Q: The target is a bacterial DUF3791 domain-containing protein: MMANPILLQRKYARIIVLLATQLHISLAEALDCFMFSKTYEMMSEGIADLHCLSDDYLVEEILREQQNG

The starting antibody Fv, with each chain numbered sequentially, is: VH: QVQLVQSGAEVKKPGSSVKVSCKASGGTLSNYVVGWVRQAPGQGLEWVGSVRPSIDFTNYARKFQGRVTITADKSSNIAYMELTSLRFEDTAVYYCARGTEGDTYDLSGSSYSGFDVWGQGTTVTVSS VL: QSALTQPPSASGSPGQSVTISCTGTYNKKERLYGFSWYQQHAGKVPKLMIFEVSKRPSGVPDRFSGSKSGNTASLTVSGLQAEDEADYYCSSSTNINIRTVFGGGTKLTVL

This is the structural model for those sequences.
């Protein structure tokens, strides 16, 4: 199912704010971390309907990518 | 007025481990970044790693990956750094530090919180 | 190898301004965010002077200022005083795994 472009952009914004808040980093750094993530790559390509998953779940996936492991 | 108080000096043999504690008083660690920074004699500051206790997120400098474990106990307000397989070059003062409280609503943003509260340091000496 | 390069020393006379540089050199993938500056007097713990490129913590005089141009952050100490003689370290966050990096330090001498 194709995501509504406006709702998807709002979802991206919420995820970026959550990353910045939880990691104690700027919105600019959080944006960069999000845009370089495998999670964002998969969401932007419509893979596995990731855009339908909760913001918290997607944030946790991105945090896992960022840890040294 | 937050203070970070670290455990006392340690003398260790090569190949052993050390665990340094860092207790906060007059404030909390729970909603902050807690970092560990070391300084060998006559040398500069070197980041070892950090923990974000609220989300149980840890990250380490590449050179320490596999030898360091950083944890925090939110209920006791104590952070720990354990360094294993000690070498002579691990001789240093080890500081714990708490990050600044950033403002996440500013679009120009805090991209690094900086460490504004420092423990007194724990001297770890590795000798045979 | 340090990812942030500082000059090993800097000097100035009382009342003058001194600027200490901090230049990041990384591969195309790794970016630097949130430059900070620390002052450390001999035998003392470090003190945060600047965070988020240009912000001062409470209690730090406004003669300490920070700026950034491209990959180079700068700490400027104006109205130089004898007590400003110390080691100064820059620090930054990398976007790869949210790692912290310190520069090698600059010994500031007040002549």
């Amino acid at each position: 199912m194709m995501a509504n472009p406006i709702l998807l952009q709002r979802k991206y914004a919420r995820i970026i704010v959550l990353l910045a808040t939880q990691l104690h980093i700027s919105l600019a750094e959080a944006l960069d971390c999000f845009m370089f993530s495998k999670t964002y790559e998969m969401m932007s390509e419509g893979i596995a309907d990731l855009h339908c998953l909760s913001d918290d779940y997607l944030v946790e996936e991105i945090l896992r990518e960022q840890q040294n492991g | 007025q937050v203070q970070l108080v670290q455990s006392g000096a340690e003398v260790k043999k090569p190949g052993s481990s050390v665990k340094v504690s860092c207790k906060a008083s007059g404030g909390t660690l729970s909603n902050y970044v807690v970092g560990w920074v070391r300084q060998a004699p006559g040398q500069g500051l070197e980041w070892v790693g950090s923990v974000r206790p609220s989300i149980d997120f840890t990250n380490y400098a590449r050179k320490f990956q596999g030898r360091v474990t950083i944890t925090a106990d939110k209920s006791s307000n104590i952070a720990y750094m354990e360094l294993t397989s000690l070498r002579f070059e691990d001789t240093a003062v080890y500081y714990c530090a708490r990050g600044t409280e950033g403002d996440t609503y500013d679009l120009s943003g805090s991209s690094y919180s900086g460490f504004d509260v420092w423990g007194q340091g724990t001297t770890v000496t590795v000798s045979s | 190898q340090s990812a942030l390069t500082q000059p090993p020393s800097a000097s100035g006379s009382p009342g003058q301004s001194v600027t200490i540089s901090c230049t990041g050199t990384y591969n195309k993938k790794e970016r630097l965010y949130g430059f900070s500056w620390y002052q450390q007097h001999a035998g003392k713990v470090p003190k945060l002077m600047i965070f988020e490129v240009s912000k001062r913590p409470s209690g730090v005089p406004d003669r300490f200022s920070g700026s950034k141009s491209g990959n180079t952050a700068s700490l400027t100490v104006s109205g130089l005083q004898a007590e400003d003689e110390a080691d100064y370290y820059c620090s930054s966050s990398t976007n790869i795994n949210i790692r912290t990096v310190f520069g090698g330090g600059t010994k500031l001498t007040v002549l």

A: Every structure and outcome here is a model's prediction, plausible but unverified by measurement.

Q: Light-chain Arg31, in CDR-L1, forms a salt bridge with target Asp32. What is R31E predicted to do to binding?

A: It becomes far weaker, with no reliable pose. Glutamate probably turns attraction into repulsion, so arginine stays.

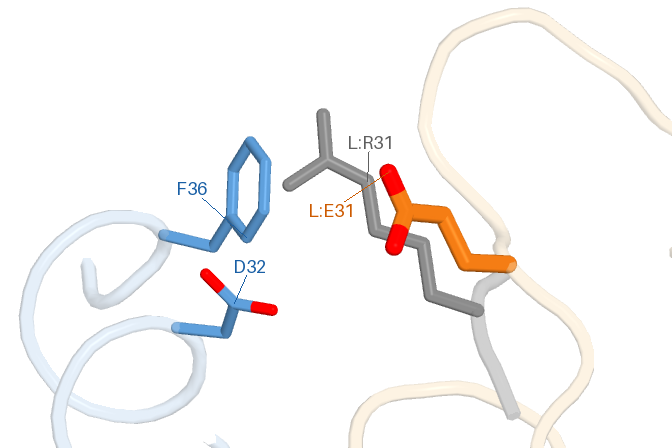
Light-chain R31E near target Asp32 and Phe36, with the old side chain gray, the new orange and target residues blue. Each close-up shows one of several predicted models, with close polar atoms joined by dashes; the text counts only contacts that most of the models share.

Q: Heavy-chain Phe57, in CDR-H2, rests against target Leu23, Leu63, Gln66 and Gln67. Can F57W out-bind the start in the model?

A: Yes, and it becomes the best design so far. Tryptophan keeps those contacts and hydrogen-bonds to the Leu63 backbone, probably helping through a ring NH that phenylalanine lacks. Light-chain Arg31 also gains contact with target Phe36.

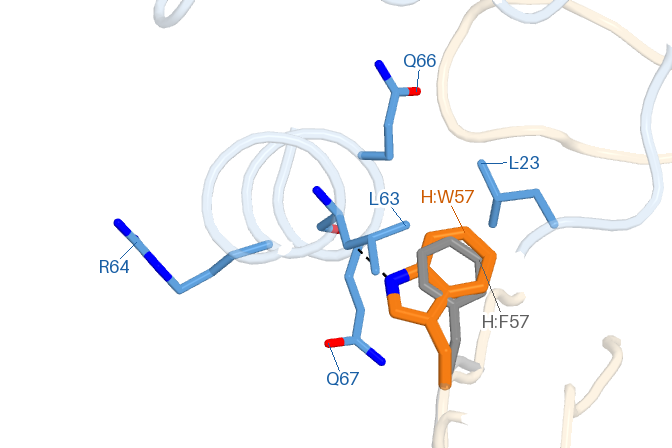
Heavy-chain F57W among target Leu23, Leu63, Gln66 and Gln67.

Q: In what direction, if any, would heavy-chain W57H with light-chain K28V and R31W move predicted binding? Only Lys28, in CDR-L1, has no steady target contact.

A: Sharply downward, leaving no dependable pose. Shrinking the ring and removing the salt bridge could both cost, but their effects are inseparable.

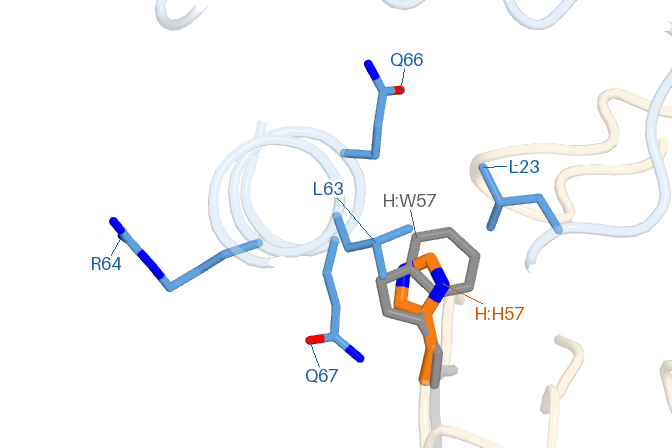
Heavy-chain W57H, overlaid on the earlier pose, near target Leu23 and Leu63.

Q: Light-chain Asn97, in CDR-L3, packs and hydrogen-bonds with target Gln66. Is N97S predicted to bind more strongly or more weakly?

A: More weakly. Serine only grazes Gln66, probably being too short to keep those bonds, and the losses elsewhere accompany just one new hydrogen bond.

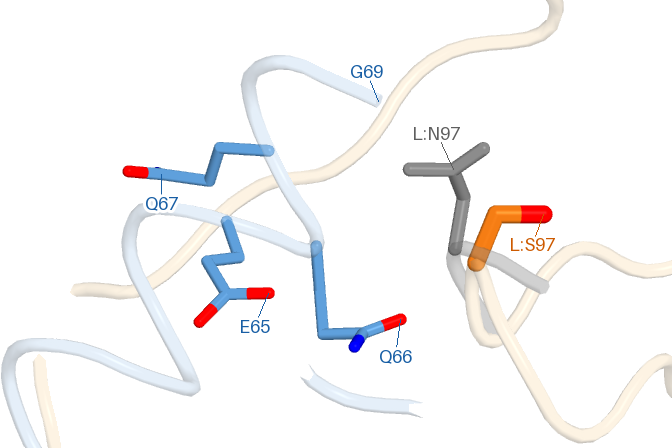
Light-chain N97S beside target Gln66.

Q: Heavy-chain Ser111, in CDR-H3, touches target Ser26, and light-chain Ser93, in CDR-L3, hydrogen-bonds to target Glu29. Which way does modelled binding move with S111N and S93R?

A: Upward, and both carry forward. Asn111 has no steady contact, while Arg93 forms a salt bridge with Glu29. That pairing may outweigh light-chain Glu52 coming near the same acid, though neither mutation is isolated.

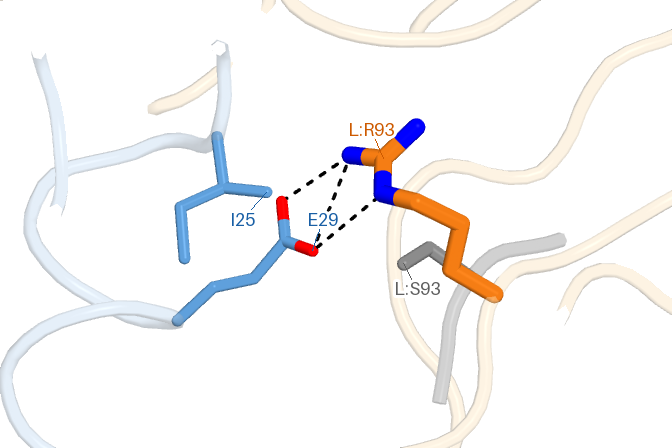
Light-chain S93R near target Ile25 and Glu29.

Q: Heavy-chain Asn31 (CDR-H1) grazes target His24, and heavy-chain Tyr112 (CDR-H3) lies against His24 and Ile25. Light-chain Tyr33 (CDR-L1) covers target Ala28, Glu29 and Asp32, hydrogen-bonding to the last. Are N31Q, Y112S and Y33F together predicted to help, hurt or be neutral?

A: They help, giving a new best design so far. Gln31 still grazes His24, Ser112 bonds to it backbone to backbone, and Phe33 keeps only its Glu29 and Asp32 packing. Light-chain Glu52 no longer crowds Glu29. Credit cannot yet be divided.

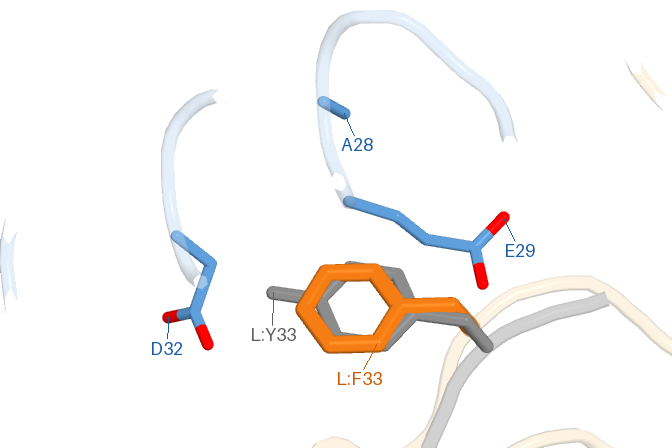
Light-chain Y33F beside target Ala28, Glu29 and Asp32.

Q: What is the predicted consequence of heavy-chain S112Y alone, replacing the serine bonded to target His24?

A: Binding weakens. Tyrosine loses the bond and hardly reaches His24, suggesting that a small side chain lets this loop sit closer.

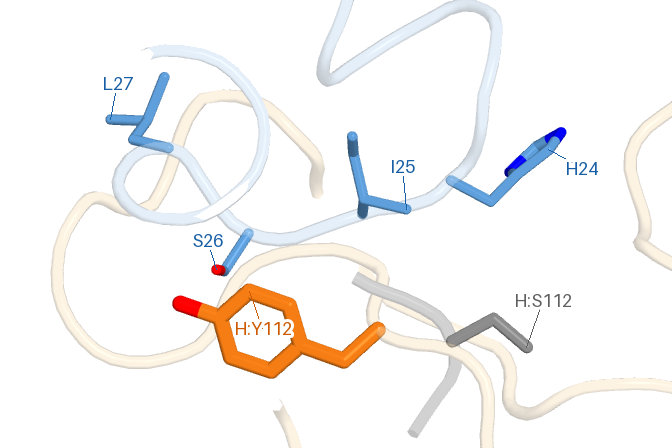
Heavy-chain S112Y near target His24 and Ile25.

Q: Heavy-chain Asn111 now touches target Ile25 and Ser26, bonding to the Ser26 backbone. Light-chain Ile98, in CDR-L3, also touches Ile25. Can N111Y with I98W beat the best design so far?

A: No, its predicted binding falls far short. Tyr111 spreads to target Ala20, Thr21 and His24, and Trp98 to Leu23, Cys33 and Gln66, but hydrogen bonds from heavy-chain Trp57, Thr58 and Ser112 vanish. The added bulk may displace the loops.

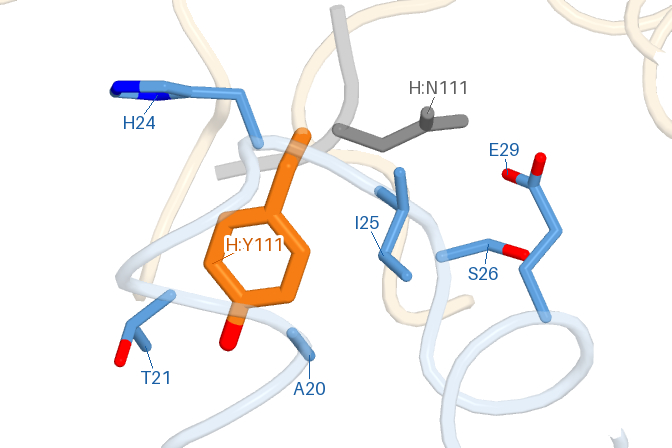
Heavy-chain N111Y near target Ala20, Thr21, His24 and Ile25.

Q: Heavy-chain Thr58, in CDR-H2, bonds to target Gln67 through backbone and side chain. Where, if anywhere, would T58S move computed binding?

A: It stays about level, so threonine remains. Serine keeps the backbone bond, which may be what counts. Heavy-chain Ser112 loses its bond too, so that bond alone seems dispensable.

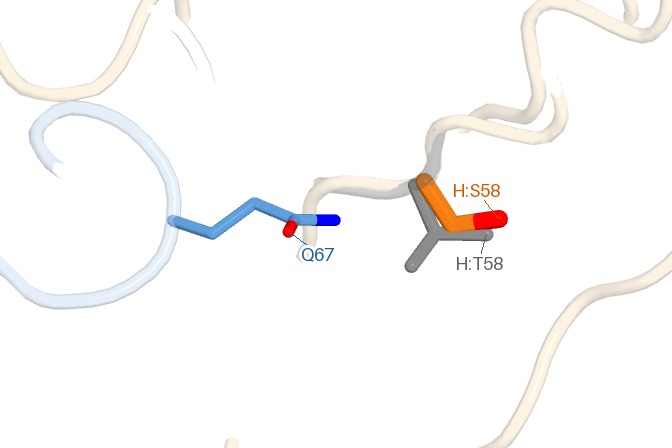
Heavy-chain T58S beside target Gln67.

Q: In CDR-H2, heavy-chain Arg52 touches target Leu23 and His24 and bonds to the Leu23 backbone, Ile55 touches target Gln22, and Thr58 holds Gln67. Is predicted binding stronger or weaker with R52Q, I55L and T58L?

A: Much weaker, without a credible pose. Glutamine may lack arginine's reach, but any of the three could contribute.

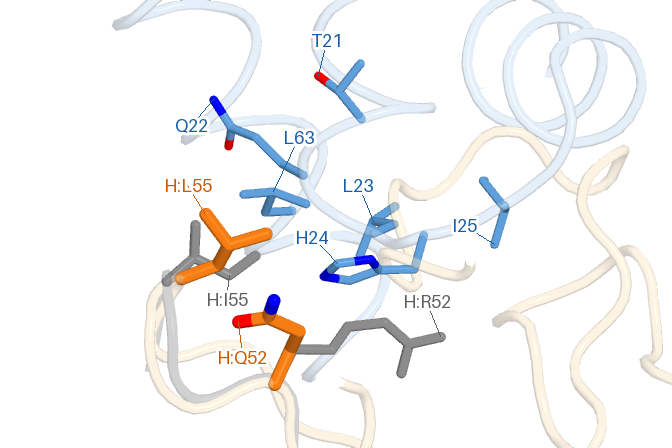
Heavy-chain R52Q and I55L, overlaid on the earlier pose, near target Gln22, Leu23 and His24.

Q: Light-chain Arg93 pairs with target Glu29 and, like light-chain Ile98, touches target Ile25. Which way does predicted binding go with R93Y and I98D?

A: Steeply downward, and no pose is trustworthy. Losing a salt bridge while placing a charge against hydrophobic Ile25 is a plausible cause.

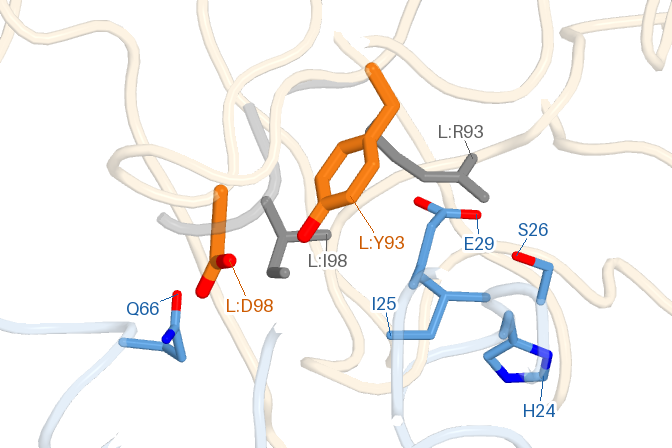
Light-chain R93Y and I98D, overlaid on the earlier pose, near target Ile25 and Glu29.

Q: How does the model rate heavy-chain Q31K and R52Q with light-chain R31G? The original residues meet target His24, Leu23 and Asp32, respectively.

A: They hurt badly, and the pose is uncertain. Two well-connected arginines go at once, which probably matters more than the peripheral glutamine.

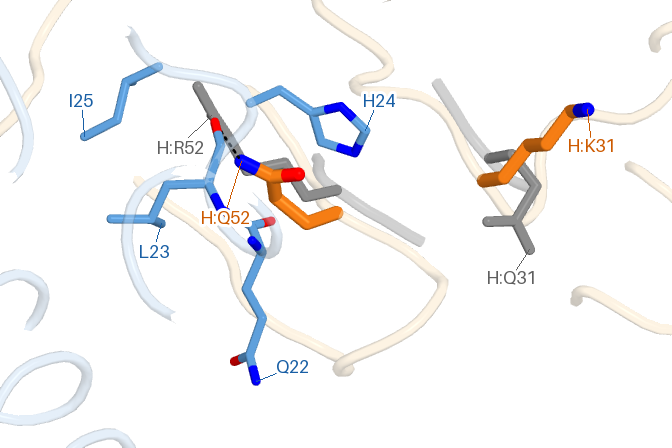
Heavy-chain Q31K and R52Q near target Leu23 and His24.

Q: Heavy-chain Ser108, in CDR-H3, touches target Leu27, while heavy-chain Ile55 and Asn111 meet target Gln22 and Ser26. What do I55R, S108F and N111T do to predicted binding?

A: It becomes far weaker, with no convincing pose. The two larger side chains may crowd the interface, but no contacts confirm this.

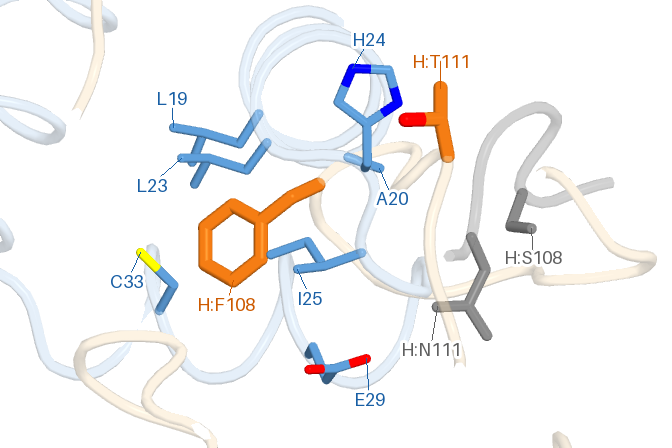
Heavy-chain S108F and N111T, overlaid on the earlier pose, near target His24 and Ile25.

Q: Heavy-chain Val33, in CDR-H1, rests on target His24. Can heavy-chain V33T and N111M with light-chain R93S, also altering the partners of target Ser26 and Glu29, improve modelled binding?

A: No, it falls far short and the pose is unresolved. Earlier designs hold a pose with light-chain Ser93, so the lost salt bridge is unlikely to explain everything.

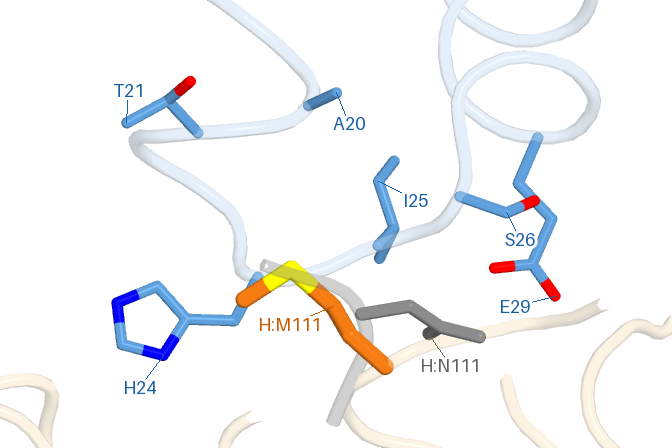
Heavy-chain N111M near target Ile25 and Ser26.

Q: Heavy-chain Leu107, in CDR-H3, brushes target Leu27. Where would predicted binding go with heavy-chain L107I and N111S plus light-chain F33Y, the latter two facing target Ser26 and Asp32?

A: It stays about level, and none is kept. Ile107 still brushes Leu27, Ser111 keeps the packing without the hydrogen bond, and Tyr33 regains its Asp32 bond. These positions seem tolerant of conservative swaps, though effects could cancel.

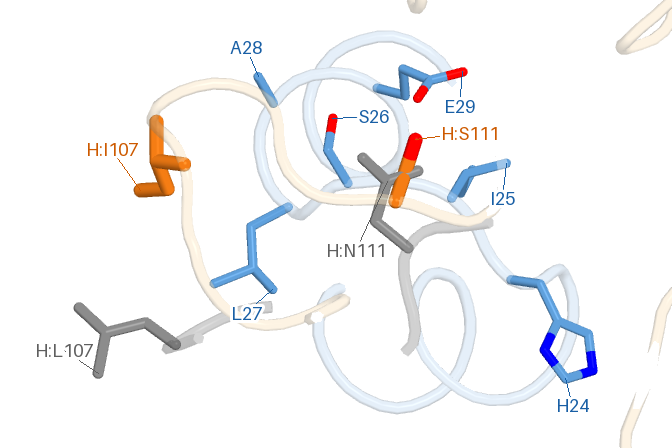
Heavy-chain L107I and N111S near target Ile25, Ser26 and Leu27.

Q: Heavy-chain Ser54, in CDR-H2, skims target His24, which heavy-chain Arg52 and Ser112 also contact. Is predicted binding stronger or weaker with R52K, S54M and S112E?

A: Far weaker, with no reliable pose. Lysine keeps the charge but not arginine's bonding geometry, and the other two may crowd His24.

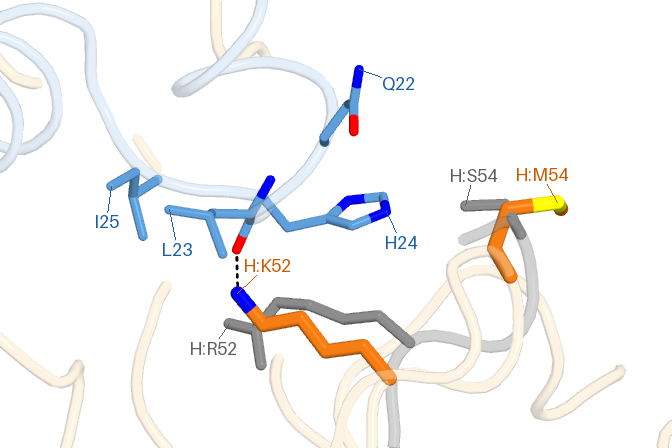
Heavy-chain R52K and S54M near target Leu23 and His24.

Q: Heavy-chain Ser108 touches target Leu27, and light-chain Phe33 covers target Glu29 and Asp32. Which way does computed binding move with S108K and F33T?

A: Downward. Lys108 finds no steady partner, and Thr33 hydrogen-bonds to Glu29 but leaves Asp32. New bonds nearby apparently fail to offset the lost packing.

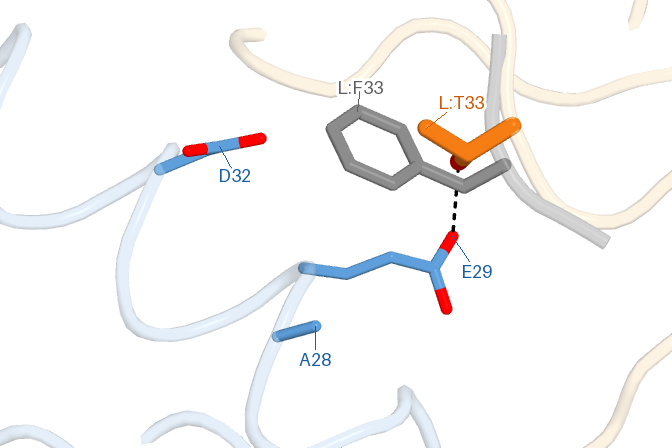
Light-chain F33T beside target Glu29 and Asp32.

Q: Do heavy-chain T58H and S108H, replacing partners of target Gln67 and Leu27, help, hurt or leave predicted binding unchanged?

A: They hurt. His58 keeps only the backbone bond, and His108 has no steady contact. Since T58S loses the same side-chain bond harmlessly, bulk or the lost Leu27 contact is the likelier cause.

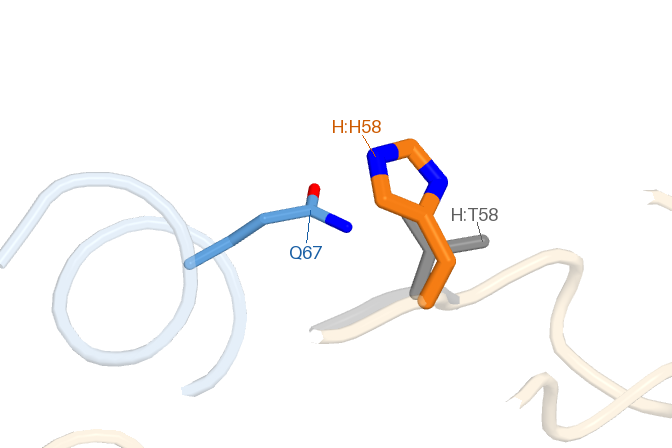
Heavy-chain T58H beside target Gln67.

Q: Which design is best overall?

A: The sixth candidate, carrying heavy-chain N31Q, F57W, S111N and Y112S with light-chain Y33F and S93R. It is predicted to bind far better than the start: VH: QVQLVQSGAEVKKPGSSVKVSCKASGGTLSQYVVGWVRQAPGQGLEWVGSVRPSIDWTNYARKFQGRVTITADKSSNIAYMELTSLRFEDTAVYYCARGTEGDTYDLSGSNSSGFDVWGQGTTVTVSS VL: QSALTQPPSASGSPGQSVTISCTGTYNKKERLFGFSWYQQHAGKVPKLMIFEVSKRPSGVPDRFSGSKSGNTASLTVSGLQAEDEADYYCSSRTNINIRTVFGGGTKLTVL

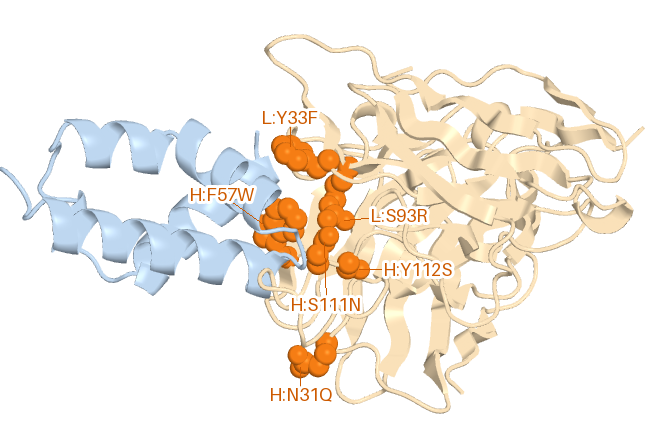
The final complex, with the target pale blue, the binder pale orange and changed side chains as orange spheres.

Q: What does this target want from a binder?

A: The predictions favor arginines at light-chain 31 and 93, facing target Asp32 and Glu29, and tryptophan at heavy-chain 57, packing on target Leu23 and bonding to the Leu63 backbone. They also favor light-chain Asn97 for target Gln66 and a small residue at heavy-chain 112 beside target His24.

Evidence from combined mutations, which is less certain, supports heavy-chain Arg52, light-chain Ile98, an aromatic ring at light-chain 33, and compact polar residues at heavy-chain 58, 108 and 111. The predictions argue against an acid facing target Asp32, and against extra bulk around the target's His24 to Ser26 loop, even when it adds contacts.